The target was a DUF3783 domain-containing protein from Lachnospiraceae, possibly a single domain of it: MGQTVLCFRLSKEKEQAVEIVCRKLGIRQRKVTGGEYNQKLGYLAGIAGFNKEPGASVKGALSGEMLVFSGIDSDGVDAFLAAYKQTGAAPIGLKAVLTPHNVFWSVEQLYQELMKEHVMFQKGF

The starting binder was a nanobody: QVQLVESGGGLVQPGRSLRLSCAASGYTFWGYNAAWYRQAPGKQRELVASITIFGDTIYADSVKGRFTISRDNGKNTVYLQMNSLKPEDTAVYYCNVRQGEYWGQGTQVTVSS

Here is the predicted structure of the unmutated complex.
């Protein structure tokens, strides 16, 4: 079971910061490309039993950045975020941890769910 | 099978405090955002507070400054500290886990003289 951070549409500065932190902490970084956004998160994280889905995602399937933690517990995520903050890069707003439920979701599905929650936080309910 | 169990409800006088707890059994809260909802008789269920796995929180306007949501991932528990309770806070309070759509059975809070 490997520790992996999946990166989606990060700016160059943020991607470099994640790379530094992943190297420091021994975490594998995967830079997910736009053609892969129809794929299941379990497949992209390299979890056994997940097969590549046919086809490719449409352009513009994600409108923003996202970061997903796989195989990393609460303490590990706290350590990652503390180290990321020390790089000075701006915070990454949409973040999730891979769970037994969302491993079966596509990148697009997770992004849409995180955006729904983000809008709720902006509106106050 | 995930089960969420709310506790800490009761009958209290206005101005008093209660602390609600939501414990998960057979499952961990890690990786899931959590929320408290409430439903008064004859009313729609409403969101009271939400907390992310990263500690970000949001509150309904009616409870801001009085209620505090928190979580303890090590104890697999989410809390709602309710201070300065008012009669309008009377409701059944439900714990919710967003991903997976799990709900508890609810705990009654009654604020009355």
């Amino acid at each position: 079971m490997g520790q992996t951070v999946l990166c989606f549409r990060l700016s160059k500065e943020k991607e470099q910061a994640v790379e530094i932190v992943c190297r420091k902490l021994g975490i594998r970084q995967r830079k997910v490309t736009g053609g892969e956004y129809n794929q299941k998160l379990g497949y992209l994280a390299g979890i056994a039993g997940f097969n590549k889905e046919p086809g490719a995602s449409v352009k513009g399937a994600l409108s923003g950045e996202m970061l997903v933690f796989s195989g990393i517990d609460s303490d590990g995520v706290d350590a990652f975020l503390a180290a990321y903050k020390q790089t000075g890069a701006a915070p990454i707003g949409l973040k999730a941890v891979l769970t037994p439920h969302n491993v079966f979701w596509s990148v697009e599905q997770l992004y849409q769910e995180l955006m729904k929650e983000h809008v709720m936080f902006q509106k106050g309910f | 099978q995930v089960q969420l169990v709310e506790s800490g409800g009761g009958l209290v006088q206005p101005g008093r405090s209660l602390r609600l707890s939501c414990a998960a059994s057979g499952y961990t809260f890690w990786g899931y955002n959590a929320a408290w909802y409430r439903q008064a008789p004859g009313k729609q269920r409403e969101l009271v507070a939400s907390i992310t796995i990263f500690g970000d929180t949001i509150y309904a306007d009616s409870v801001k400054g009085r209620f505090t949501i928190s979580r303890d991932n090590g104890k697999n528990t989410v809390y709602l500290q309710m201070n300065s309770l008012k009669p309008e806070d009377t409701a059944v309070y439900y714990c919710n886990v967003r991903q997976g759509e799990y709900w508890g059975q609810g705990t009654q809070v009654t604020v009355s003289s």

The site comprised a nonpolar patch around target Val77 and Val97, a loop bearing His101, and a helix and tail presenting Glu117, Phe121 and Phe125. Numbering runs sequentially along each chain, without an antibody scheme. All structures and binding effects here were computed, and none was measured. Each step modified the baseline, the best design so far.

The first step changed binder Gly31 to Leu, Ile58 to Arg and Gln99 to Gly, and came out behind in the prediction. Gly31 had grazed target Val97 and Thr99, Ile58 had rested on Phe121 and Phe125, and Gln99 had reached Asn102 and Trp105. The variant had no reliable placement, and no single substitution could be blamed.

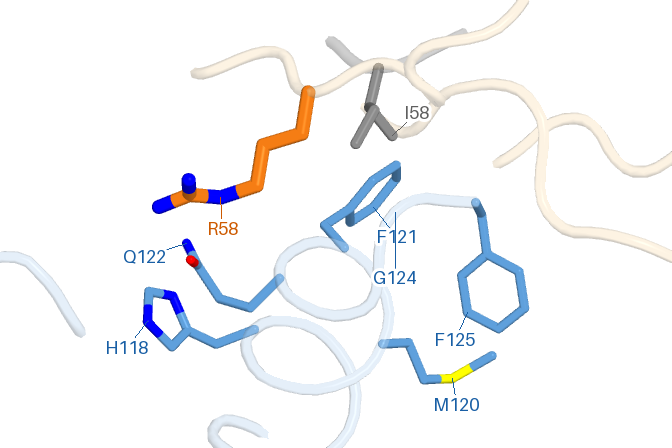
Ile58 to Arg near target Phe121 and Phe125, with the old side chain gray, the new one orange and target residues blue. Here and below, any dashes link polar atoms that lie close in one sampled model; the description keeps to bonds found in a majority of the models.

Ile58 to Gly, Arg98 to Tyr and Gln99 to Thr also fell behind, with no dependable pose. Together they removed the side chain lying on target Phe121 and Phe125, a positive charge near Glu117 and the amide bonded to Asn102.

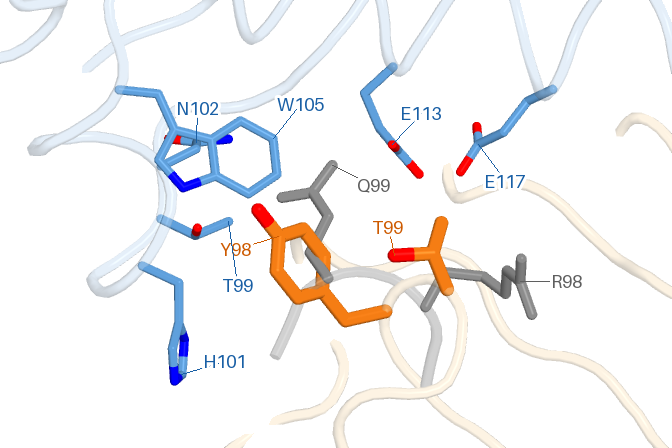
Gln99 to Thr and Arg98 to Tyr, overlaid on the earlier pose, near target Asn102, Trp105 and Glu117.

Ile53 to Glu, in CDR2, came out behind. The isoleucine had leaned on target Val97. The new arrangement was uncertain, but a carboxylate plausibly suited neither that nonpolar neighbor nor the acidic Glu117 in the same site.

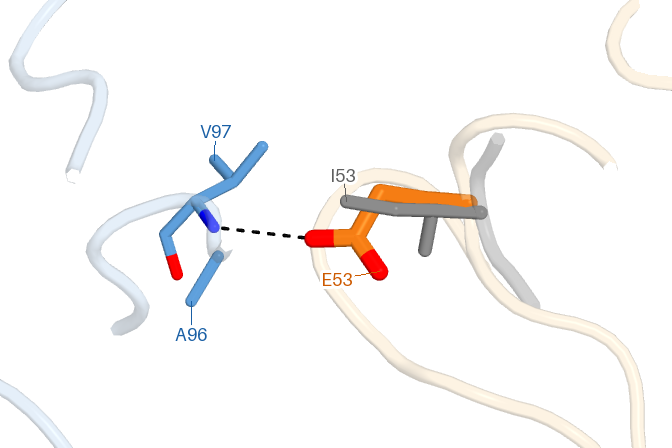
Ile53 to Glu beside target Ala96 and Val97.

With Phe54 to Gln, the design trailed in the prediction and lacked a convincing pose. The ring had nestled among target Phe69, Val77, Leu81, Lys95 and Ala96, largely greasy surroundings that an amide would probably fill poorly.

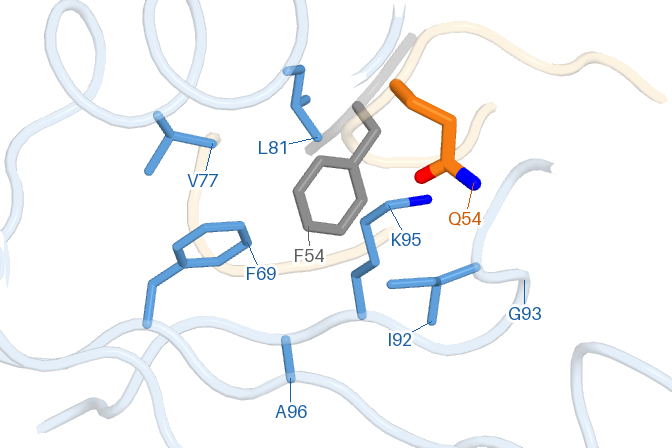
Phe54 to Gln among target Phe69, Val77, Leu81 and Lys95.

Ile58 to Arg, now alone, came out level. Arginine kept target Phe121 but gave up Phe125, while binder Ser50 also settled against Phe121. This substitution was therefore unlikely to explain the first step's setback by itself.

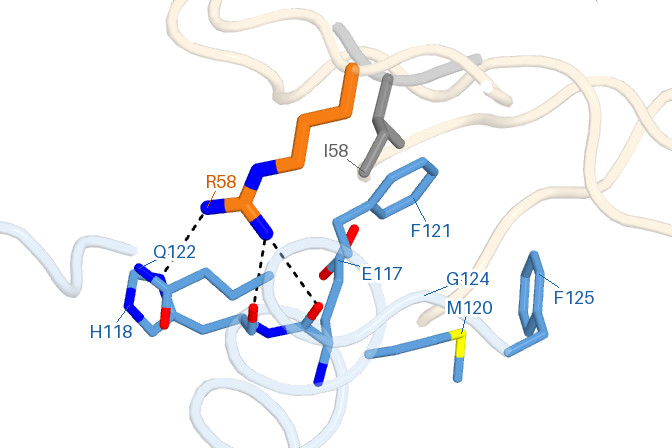
Ile58 to Arg beside target Phe121 and Phe125.

Thr57 to Ser, Tyr59 to Ile and Gly100 to Val together left the prediction about unchanged. Positions 57 and 59 stayed peripheral. Val100 met target His101 as binder Tyr102 lost its hold there, while binder Phe54 reached Val97 and Asp56 paired with Lys95. Gains and losses may have cancelled, and the starting design remained the baseline.

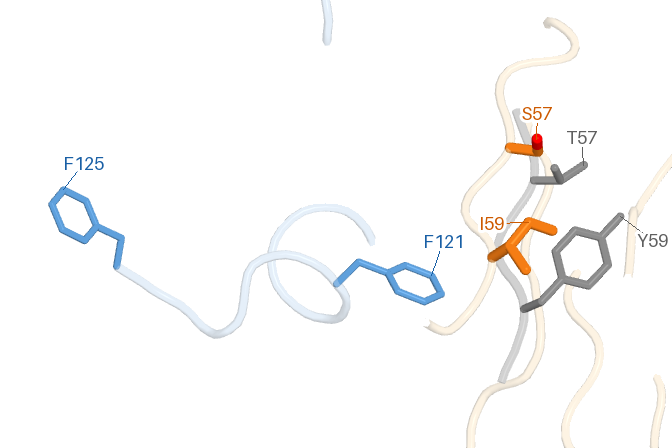
Tyr59 to Ile and Thr57 to Ser near target Phe121 and Phe125.

Phe54 to Tyr came out behind, without a trustworthy pose. Only a hydroxyl had been added, suggesting that the patch around target Phe69, Val77 and Leu81 had little tolerance for a polar group, even on an aromatic ring.

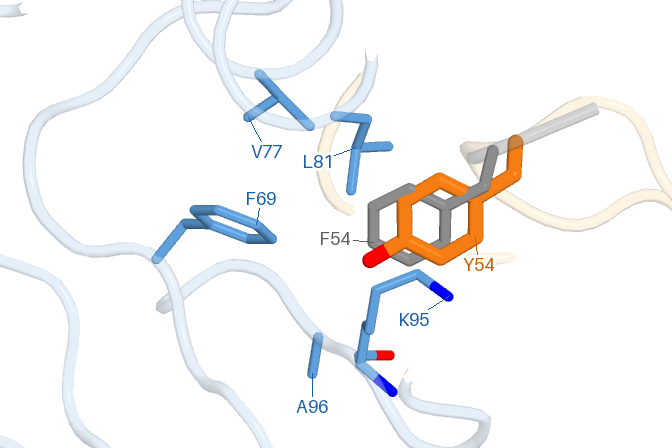
Phe54 to Tyr among target Phe69, Val77 and Leu81.

Combining Gly31 to Leu, Ile53 to Met and Gly100 to Ser put the design behind. Both Gly31 and Ile53 had bordered target Val97, and Gly100 had brushed His101. Crowding near Val97 was possible, but no clear pose emerged to support it.

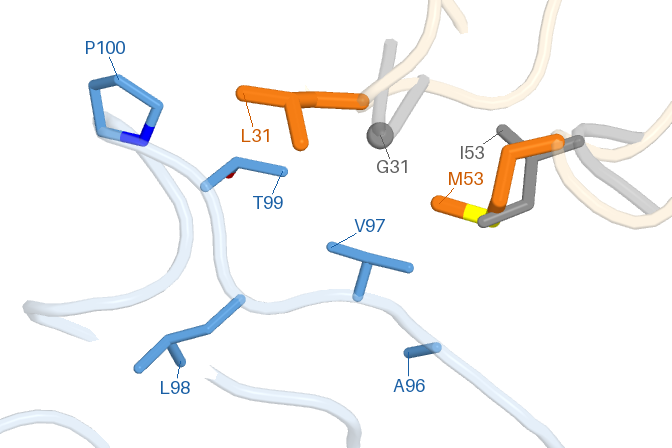
Gly31 to Leu and Ile53 to Met near target Val97 and Thr99.

Gln99 to Thr, in CDR3, held even in the prediction. The shorter side chain lost the hydrogen bond to target Asn102 and only skimmed His101 and Trp105. Binder Ile58 gained Met120 and Tyr27 lost its packing against His101. The Asn102 bond seemed dispensable.

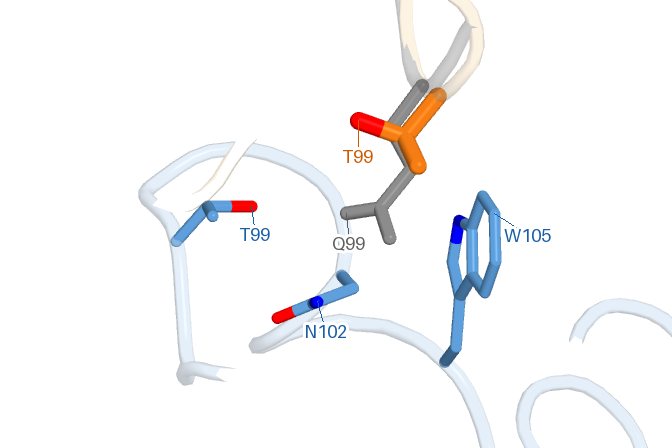
Gln99 to Thr near target Asn102 and Trp105.

Trp30 to Lys, Tyr32 to Gln and Ile58 to Thr came out far behind, with no credible placement. Trp30 had covered target Asp73, Ser74, Val77 and Val97 and hydrogen-bonded to the Ile72 backbone; Tyr32 had lain against Thr99 and bonded to His101. Losing these broad CDR1 rings was the likely cause, though neither was tested alone and the contact with Phe121 was altered too.

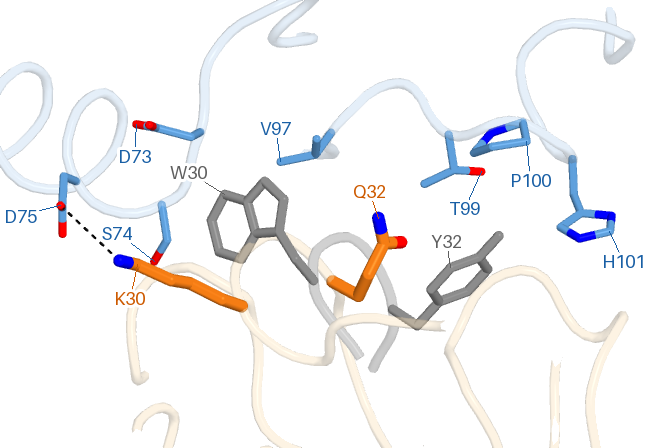
Trp30 to Lys and Tyr32 to Gln near target Ser74, Val97 and His101.

For Phe54 to Asp, the prediction again fell behind and the pose was unresolved. A short, charged side chain is costly to bury beside target Phe69 and Leu81. Like glutamine and tyrosine, it brought polarity where the target apparently preferred plain hydrocarbon.

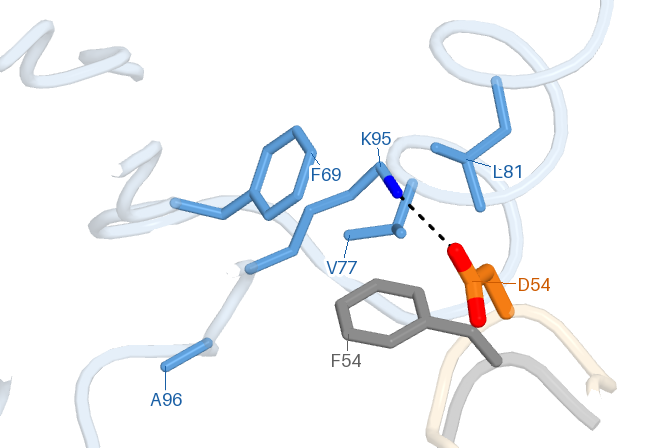
Phe54 to Asp among target Phe69, Leu81 and Lys95.

Ile58 to Asn tied with the baseline. Asparagine left target Phe125 but stayed against Phe121 and hydrogen-bonded to its backbone, and binder Ser50 again joined in. Position 58 seemed to accept polar residues that maintained contact with Phe121.

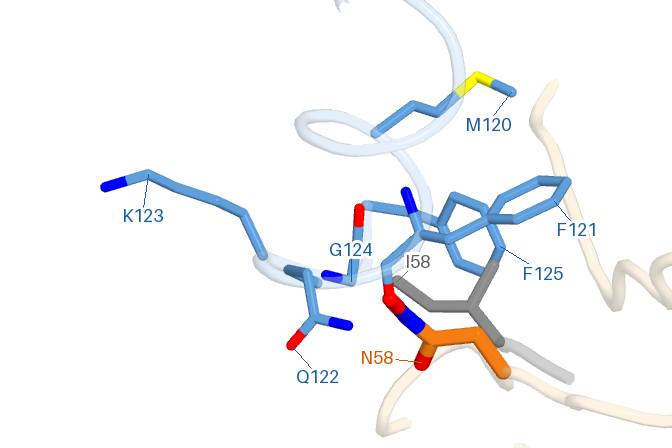
Ile58 to Asn beside target Phe121 and Phe125.

Ile53 to Lys came out ahead and became the baseline. Lysine retained the contact with target Val97 and added a salt bridge to Glu117. Binder Phe54 traded Leu81 for Val97, while Tyr27 lost its packing on His101 and Gln99 its bond to Asn102. Given the opposite result with glutamate, complementary charge was the likeliest explanation.

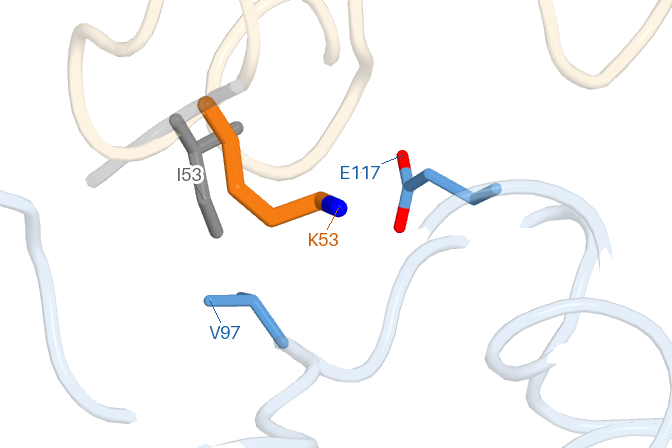
Ile53 to Lys with target Val97 and Glu117.

Ser50 to Arg, Lys53 to Leu and Tyr59 to Ile dropped behind that new baseline. Arg50 spread over target Met120, Phe121 and Phe125 and bonded to the Phe125 backbone, while Ile59 made no lasting contact. Leu53 kept Val97 but could not pair with Glu117. That lost salt bridge may have outweighed the added contacts, although this step did not isolate it.

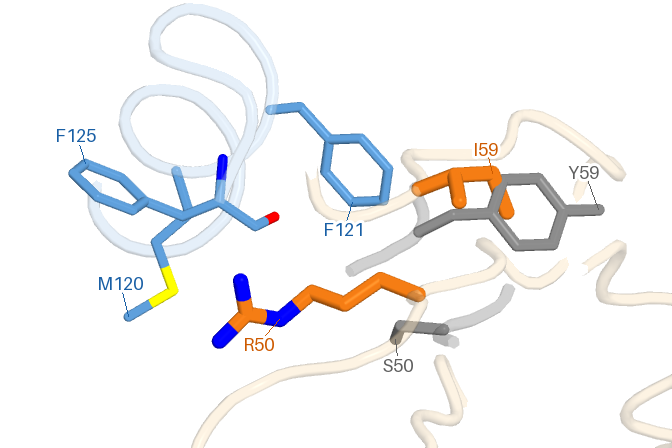
Ser50 to Arg and Tyr59 to Ile near target Met120, Phe121 and Phe125.

Arg98 to Phe moved ahead in the prediction and was carried forward with Lys53. The arginine had only grazed target Met120, and the phenylalanine only grazed His101, so the contacts did not explain the gain.

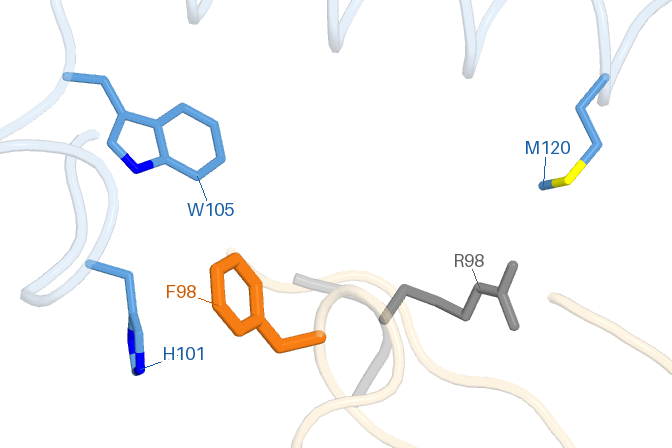
Arg98 to Phe near target His101, Trp105 and Met120.

Ser50 to Thr, Thr52 to Ser and Tyr59 to Trp came out ahead, and all three entered the baseline. Positions 50 and 52 both stayed on target Phe121, one gaining a methyl group and the other losing one, and binder Asp56 joined them. Trp59, like the tyrosine, scarcely reached Phe125. The fit around Phe121 may have improved, but the credit belonged to the set.

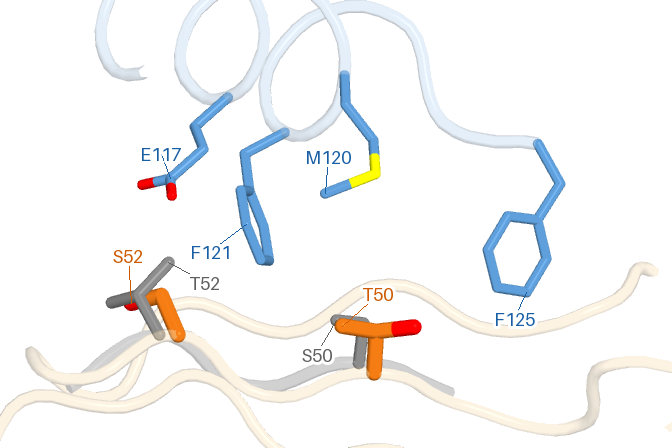
Ser50 to Thr and Thr52 to Ser near target Phe121 and Phe125.

Gly31 to Ala landed far behind in the prediction. The added methyl pressed on target Val97 and binder Phe54 regained Leu81, but Trp30 lost its bond to the Ile72 backbone, Tyr32 left Pro100, and framework Asn73 lost its packing on Ser74. Glycine probably let CDR1 sit close or adopt a backbone shape that side chains disfavor, consistent with both Leu31 variants falling behind.

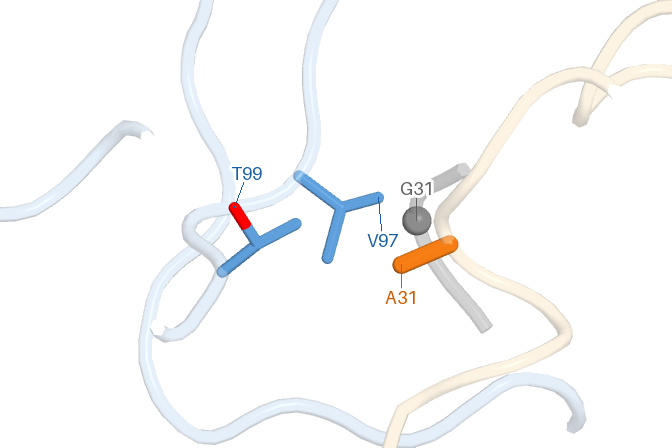
Gly31 to Ala beside target Val97 and Thr99.

The best design carried Ser50 to Thr, Thr52 to Ser, Ile53 to Lys, Tyr59 to Trp and Arg98 to Phe, and came out far ahead of the start, with a confidently predicted interface: QVQLVESGGGLVQPGRSLRLSCAASGYTFWGYNAAWYRQAPGKQRELVATISKFGDTIWADSVKGRFTISRDNGKNTVYLQMNSLKPEDTAVYYCNVFQGEYWGQGTQVTVSS

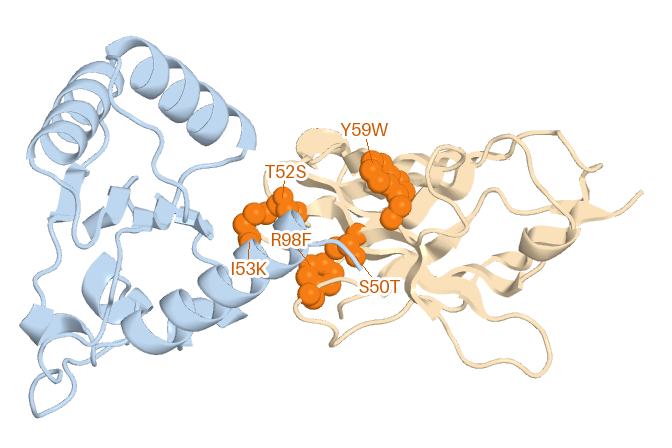
The final complex, target pale blue and binder pale orange, with side chains that differ from the start as orange spheres.

Against this target, the predictions favored a nonpolar ring at binder position 54, by target Lys95, Ala96 and Val97, and a positive charge at 53 to meet Glu117, which binder Asn33 also hydrogen-bonded. In CDR1 they favored Gly31 and, on less direct evidence, aromatic Trp30 and Tyr32, spanning the target from Ser74 to His101. Small side chains at 50 and 52 sat well against Phe121, and Phe98 helped for unclear reasons. Position 58 tolerated isoleucine, arginine or asparagine, and 99 glutamine or threonine. The substitutions to avoid, by these predictions, were polar groups at 54, an acid at 53 and even a methyl group at 31.